Interviewer: The starting design is an 84-residue minibinder against cytokinin riboside 5'-monophosphate phosphoribohydrolase from Cuscuta australis.

Target: MEGTSRTLPYTIRFAGLLGSHSLGRNPKFMATAVDLGRELMRRRISLASGGGNQHGGGYGPTYGVEHTVSSNYYKYFEMNHAVEAFIILPGGVDTMEGLFTLISWASEGLHNRPIGLLNIDGYFNNLLKFLDDAVRQNFMASSQRKLFISSFFVDELLDKLEFAKAFPSPGAGYDEFANPERLDPELHL

Starting binder: MDFDFEEYKEDYPDEYEDAKDFLKSLAEIDEGREEIEEYKDGDEEARQVLRVIARMYLGGVEDEDDEEEVAEDIIDEVLEELDQ

Structure prediction before any mutation:
């Protein structure tokens, strides 16, 4: 029975990373960064260039717009075109802006890339509880809540991202939820 | 785009300092010391892992090959400083 794992092949080649430079010096965050580096290398996943959040690249002349476009917004647009999955690390307002922008774009069909929260030391616990309450109160659609996943562990998160890439959920028809053996033929782009 | 290490430090000083400080802090935990010692011993896997970790903190470098070079330069700088 052992050794016959039919795990999904590793298909993610490029990942986007949000929140990386805002990691603190907590030993758990640093140890998890090492684990992430090890697993990215093991799976041969490249990080998209410029994947960190920074203001310095932000309000570039590319758009010429005063306050309606930020560097994070422009970078997330570029990441949508190249990146196959997004990994969200603990971070502040800029990280949250990026996360909710990615969720919003997925809801509008502008991308279908899986979004994963690496919940180091439970950093995202209160956010997840808040969003679950938002769904319960009908402020957020259940389909929006399913646009991202989370895990406390790097290898588990990456496995979930592979699964989500292979079987895109959200906004999909009930067939996807009612018959898990079926591949989802309804990709929403 | 041609980045060199001195130009990177001038253009992205916060990113450079964050990456450098993070790599120095890795030497303070067992997991980081393991990778650093393997890297010093010439282990190619440890070298690749440290480069990926450094790239997590790099911004402003659009070309992946250039980003790898900057990452390696930062690692070498940090390891030189830790040996003192």
């Amino acid at each position: 029975m052992e050794g016959t794992s039919r795990t999904l092949p590793y298909t993610i080649r490029f990942a986007g990373l949000l929140g990386s430079h805002s990691l603190g010096r907590n030993p758990k965050f640093m140890a998890t960064a090492v684990d992430l580096g090890r697993e990215l290398m093991r799976r041969r996943i490249s990080l998209a260039s410029g994947g960190g959040n920074q203001h310095g690249g932000g309000y570039g002349p590319t758009y010429g717009v005063e306050h309606t476009v930020s560097s994070n917004y422009y970078k997330y647009f570029e990441m949508n075109h190249a990146v196959e999955a997004f990994i969200i690390l603990p971070g502040g307002v800029d990280t949250m802006e990026g996360l909710f922008t990615l969720i919003s774009w997925a809801s509008e069909g502008l991308h279908n890339r899986p979004i994963g929260l690496l919940n180091i030391d439970g950093y995202f616990n209160n956010l997840l509880k808040f969003l679950d309450d938002a769904v319960r109160q009908n402020f957020m659609a259940s389909s929006q809540r399913k646009l991202f996943i989370s895990s406390f562990f790097v290898d588990e998160l990456l496995d979930k991202l592979e699964f989500a890439k292979a079987f895109p959920s959200p906004g999909a028809g009930y067939d996807e939820f009612a018959n898990p053996e079926r591949l989802d033929p309804e990709l929403h782009l | 785009m041609d980045f060199d290490f001195e130009e990177y430090k001038e253009d992205y000083p916060d990113e450079y300092e964050d990456a450098k400080d993070f790599l120095k802090s890795l030497a303070e935990i067992d997991e980081g010391r393991e990778e650093i010692e393997e890297y010093k011993d010439g282990d190619e896997e440890a070298r690749q892992v440290l480069r990926v970790i450094a790239r997590m903190y790099l911004g402003g470098v659009e070309d992946e090959d250039d980003e790898e070079e900057v990452a390696e330069d930062i690692i070498d700088e940090v390891l030189e400083e830790l040996d003192q």

How does it sit?

Designer: Binder helix 4 lies against a largely hydrophobic patch, with V52 on target L40 and M56 among target L17, A33 and L36. Binder F22 and I29 cover target M30, while E34 and E35 form salt bridges with target R38. These structures and all the binding effects, however believable, are computed rather than measured.

Interviewer: With that as the parent sequence, what do L26->A, M56->L and E67->A do?

Designer: Predicted affinity decreases sharply, and no reliable placement emerges. Binder L26 in helix 2 and E67 in helix 5 only graze the target in the parent, so I suspect position 56, where branched leucine may fit less well than flexible methionine.

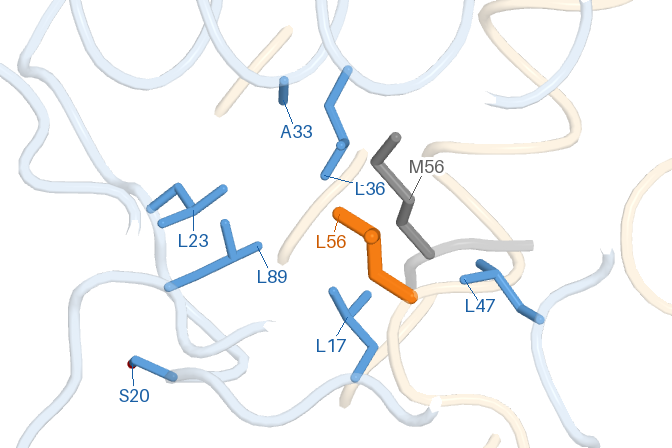
Binder M56->L near target L17, A33 and L36, with the old side chain gray, the new one orange and target residues blue. In every panel, a dashed line is a polar contact in that particular model; the text counts only contacts that most of the models share.

Interviewer: What about E45->N, Y57->L and G60->A?

Designer: Predicted binding is about the same, so the parent stays. In helix 4, leucine 57 keeps target H21 but loses L23, and asparagine 45 brushes target M41. Loop position 60 makes no lasting contact, while binder I53 gains target A33. The aromatic ring at 57 appears dispensable.

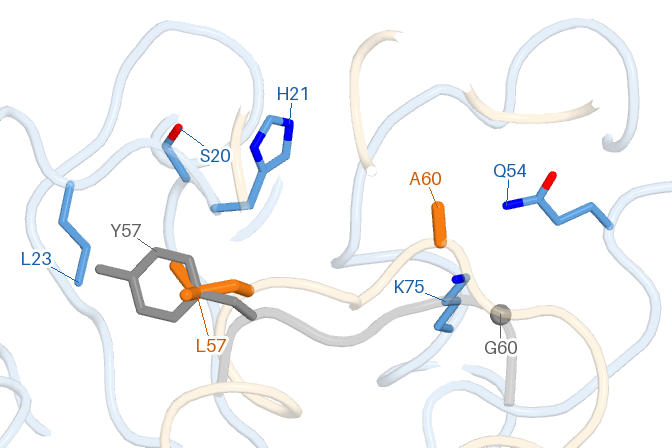
Binder Y57->L and G60->A with target H21, L23 and Q54.

Interviewer: And M56->W, Y57->S and D63->S?

Designer: This candidate is expected to be a much weaker binder. Tryptophan adds target L23 and L89, but the backbone hydrogen bond to target S20 disappears and the binder shifts. Serine 57 hardly reaches target H21, and loop residue 63 loses a faint contact. The bulky ring may displace the helix despite touching more.

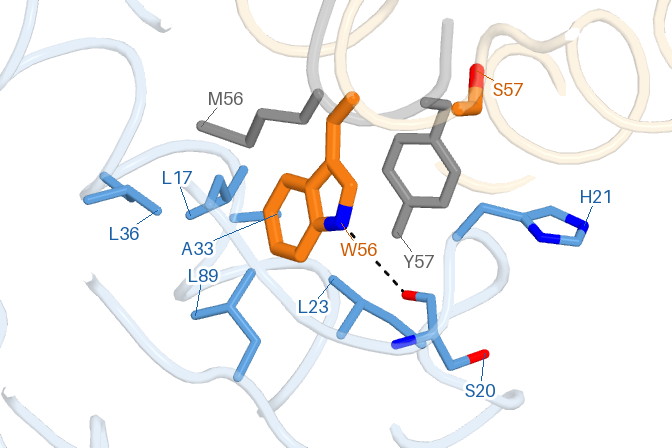
Binder M56->W and Y57->S with target S20, H21, L23 and L89.

Interviewer: How do M56->I, G60->E and E67->Q fare?

Designer: The candidate is predicted to bind far worse. Isoleucine 56 keeps only target L17, and the binder moves, while contacts at 60 and 67 change little. A shorter, branched side chain probably cannot span methionine's site.

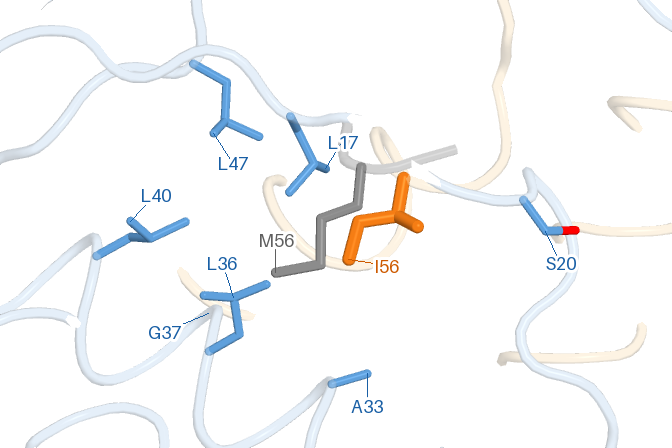
Binder M56->I with target L17, A33 and L36.

Interviewer: What happens with F22->P, E62->K and E64->T?

Designer: Predicted affinity falls steeply, with no dependable bound arrangement. In the parent, F22 covers target M30 and A33, the backbone of loop residue E62 bonds to target S49, and E64 in helix 5 skims the surface. Proline removes the aromatic ring and may disrupt helix 2, though the other substitutions could contribute.

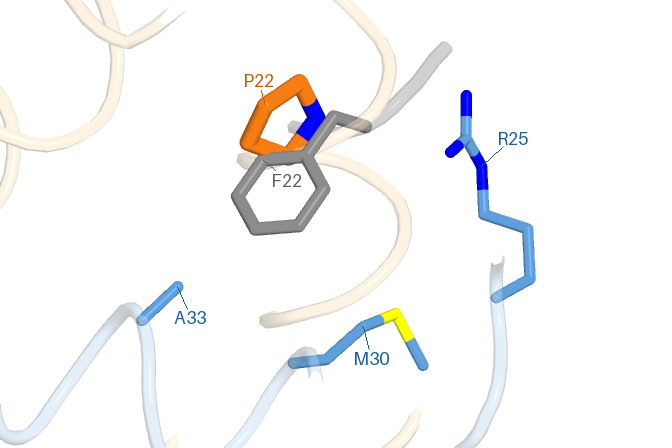
Binder F22->P, laid onto the parent's pose, with target R25, M30 and A33.

Interviewer: And L26->M, I29->A and E34->R?

Designer: Binding is predicted to be far worse, and the placement is uncertain. Alanine shortens the loop side chain that rests on target P27, M30 and A31. Arginine replaces a salt-bridge partner of target R38 with a like charge. Either could be costly.

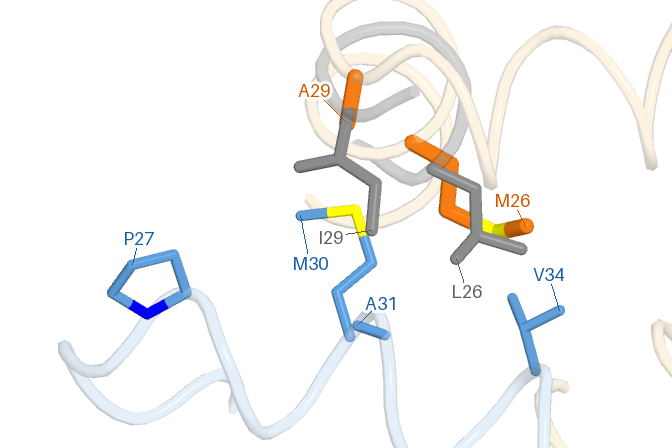
Binder I29->A and L26->M with target P27, M30, A31 and V34.

Interviewer: What of V49->L, I53->F and M56->Q?

Designer: I expect a much weaker binder, and it finds no convincing position. In the parent, V49 meets target R38 and M41, and I53 meets target V34. Enlarging both may crowd helix 4, while glutamine brings a polar amide to methionine's hydrophobic site.

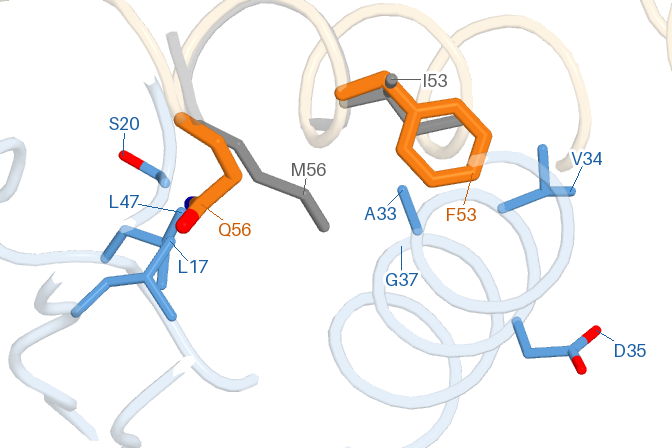
Binder M56->Q and I53->F, laid onto the parent's pose, with target L17, A33 and V34.

Interviewer: How about F22->Y, E35->A and V49->I?

Designer: Predicted affinity decreases greatly, leaving no trustworthy new contacts to read. Alanine in helix 3 cannot keep the salt bridge to target R38. Tyrosine's hydroxyl may suit target M30 and A33 poorly, and isoleucine adds bulk at 49, but these effects cannot be separated.

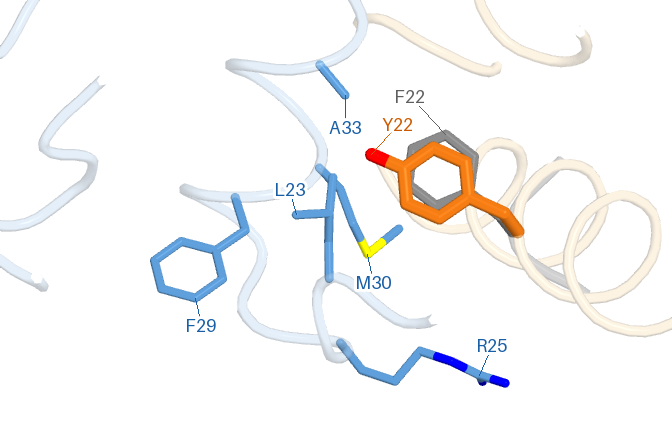
Binder F22->Y with target L23, M30 and A33.

Interviewer: And S25->A, G59->A and D63->A?

Designer: This candidate is predicted to bind worse. Position 25 in helix 2 still meets target M30, loop position 59 stays free, and 63 loses only a light touch on target S49. The contacts do not explain the decline.

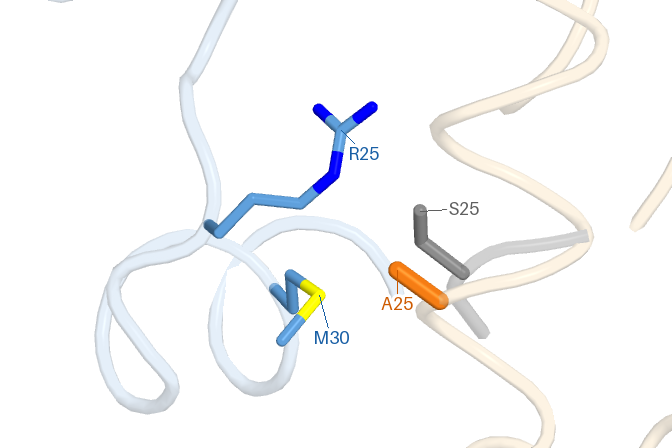
Binder S25->A with target R25 and M30.

Interviewer: What do I29->V, E64->L and E67->A give?

Designer: A large decrease in predicted affinity. Valine keeps target P27 and M30 but loses A31, both helix 5 positions lose their glancing contacts around target S49, and the binder shifts. Small losses at separate sites may add up.

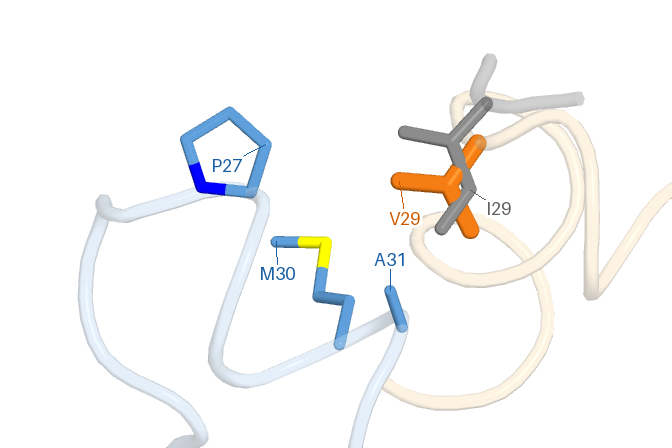
Binder I29->V with target P27, M30 and A31.

Interviewer: What about Q48->I, V52->I and R55->Q?

Designer: This candidate is predicted to bind better and becomes the parent sequence. All three sit in helix 4. Where valine 52 meets only target L40, isoleucine also reaches G37, M41 and L47. Isoleucine 48 gives target M41 a nonpolar neighbour. Fuller hydrophobic packing plausibly outweighs losing binder R55's hydrogen bond to the target L47 backbone and binder S25's contact with target M30, though no substitution is isolated.

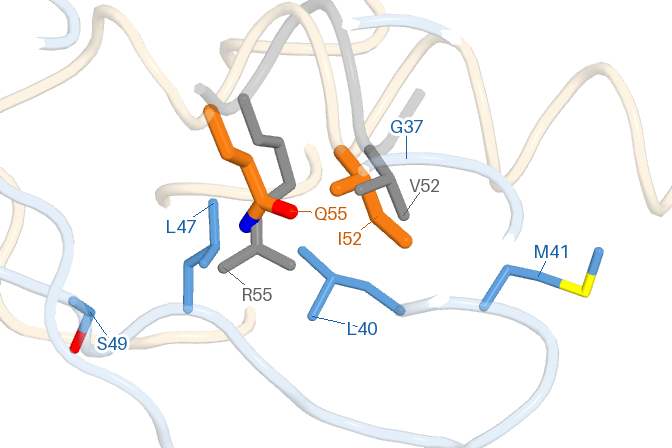
Binder V52->I and R55->Q with target G37, L40, M41 and L47.

Interviewer: On that parent, what do E31->Q, E62->D and D63->M do?

Designer: Predicted affinity decreases. Glutamine 31 in helix 3 keeps target A31 and V34, position 62 trades a faint contact with target H55 for one with target Y59, and 63 stays free. The binder shifts, but the contacts offer no clear cause.

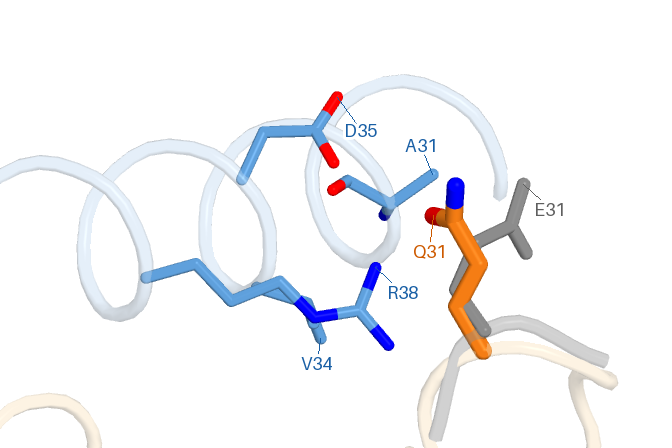
Binder E31->Q with target A31 and V34.

Interviewer: And E31->I, E34->A and Q55->K?

Designer: It is expected to be a weaker binder. Isoleucine 31 adds contact with target R38, but alanine 34 gives up the salt bridge to it. Lysine 55 only grazes target L47, and binder E67 loses its hold on target S49. The added packing seemingly cannot replace the charge pair.

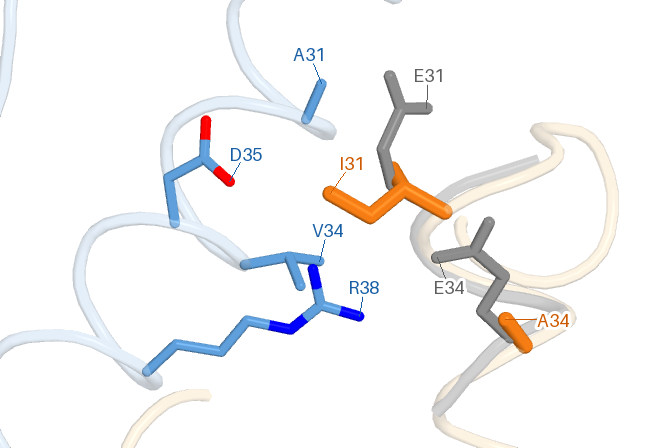
Binder E31->I and E34->A with target A31, V34 and R38.

Interviewer: How do Y12->E, G32->V and E67->K fare?

Designer: The candidate is predicted to bind far worse, with no reliable docking. In the parent, loop residue Y12 has no lasting contact, G32 in helix 3 just reaches target V34, and E67 rests on target S49. Valine may crowd glycine's space, and the charge reversal may unsettle helix 5's contact.

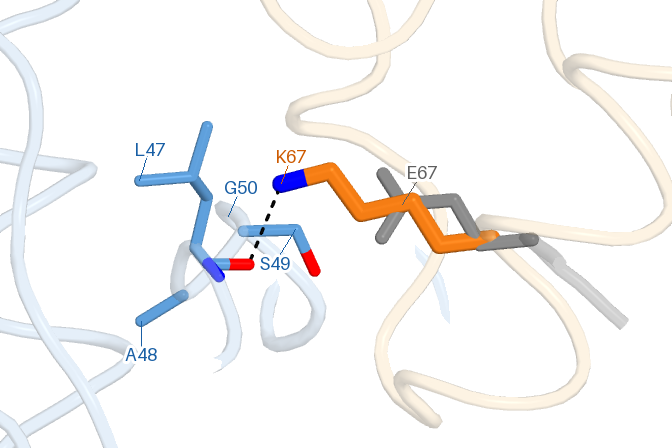
Binder E67->K with target S49 and G50.

Interviewer: What of E15->Q, I53->N and E62->D?

Designer: Predicted affinity drops a long way. Asparagine 53 exchanges packing against target V34 for a hydrogen bond to the target A33 backbone, probably a poor trade on a nonpolar surface. Position 15 in helix 2 also loosens from target H21, and aspartate 62 only brushes target S49, which binder E67 loses.

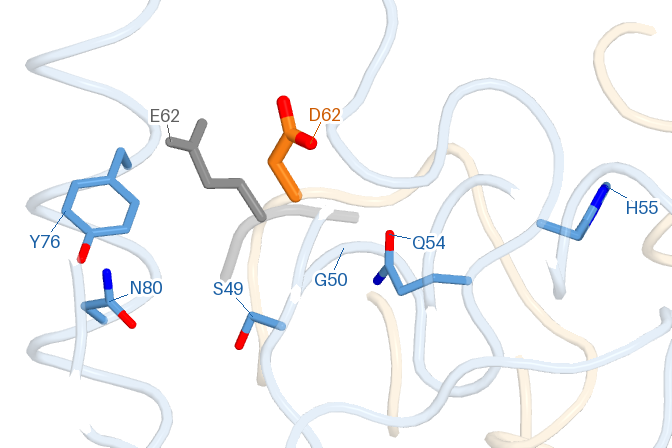
Binder E62->D with target S49 and H55.

Interviewer: And I52->M, D63->N and E64->D?

Designer: This one is predicted to bind worse. Methionine 52 retains only target L40, suggesting that isoleucine's shape matters beyond hydrophobicity. Positions 63 and 64 have little contact to lose. Elsewhere, binder L26 and I53 gain contacts, while F22 and S25 lose target L23 and R25, respectively.

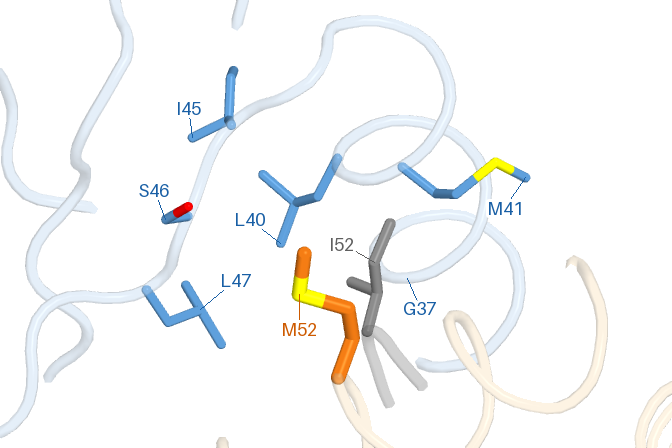
Binder I52->M with target G37, L40, M41 and L47.

Interviewer: What happens with E45->D, Y57->M and E64->Q?

Designer: Predicted affinity increases, and all three substitutions are kept. Glutamate 64 merely grazes target F14, whereas glutamine hydrogen-bonds to the backbone of target L47 and S49. Its amide can donate hydrogen bonds, which a carboxylate cannot. Methionine 57 adds target L23 to H21, and aspartate 45 stays on target M41. Both new sets of contacts may contribute.

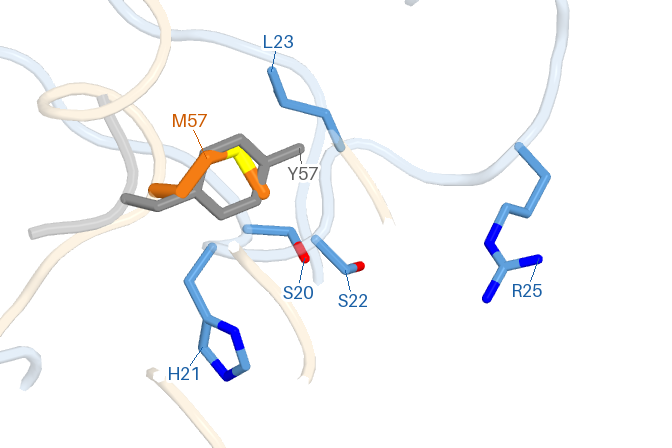
Binder Y57->M with target H21 and L23.

Interviewer: Which design is best overall?

Designer: That one, carrying E45->D, Q48->I, V52->I, R55->Q, Y57->M and E64->Q. It is predicted to bind far better than the start, with a confidently modelled interface.

Final binder: MDFDFEEYKEDYPDEYEDAKDFLKSLAEIDEGREEIEEYKDGDEDARIVLRIIAQMMLGGVEDQDDEEEVAEDIIDEVLEELDQ

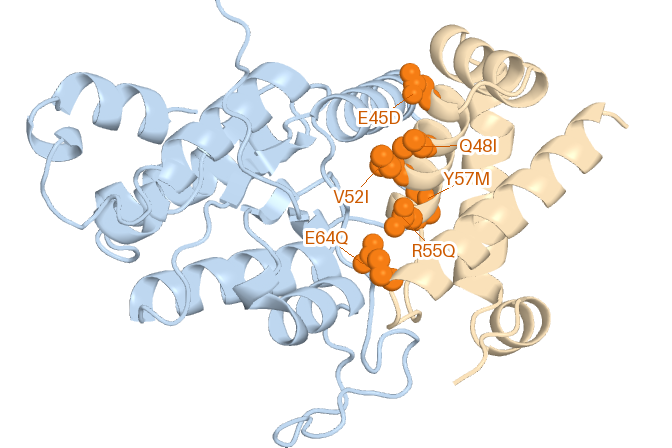
The final complex, with the target pale blue, the binder pale orange and side chains that differ from the start as orange spheres.

Interviewer: What does this target want from a binder?

Designer: The predictions favor a closely fitted hydrophobic face on helix 4: isoleucines at 48 and 52 around target M41, V49 beside them, I53 on target V34, M56 among target L17, A33 and L36, and methionine at 57 by target H21 and L23. Around that face, they favor F22 and I29 over target M30, glutamates at 34 and 35 for target R38, and an amide at 64 for the target's loop backbone.

Since substitutions come in groups, each lesson is an inference. The predictions argue against replacing binder M56, making 53 polar, putting methionine at 52, putting proline or tyrosine at 22, shrinking 29, or removing the acidic partners of target R38.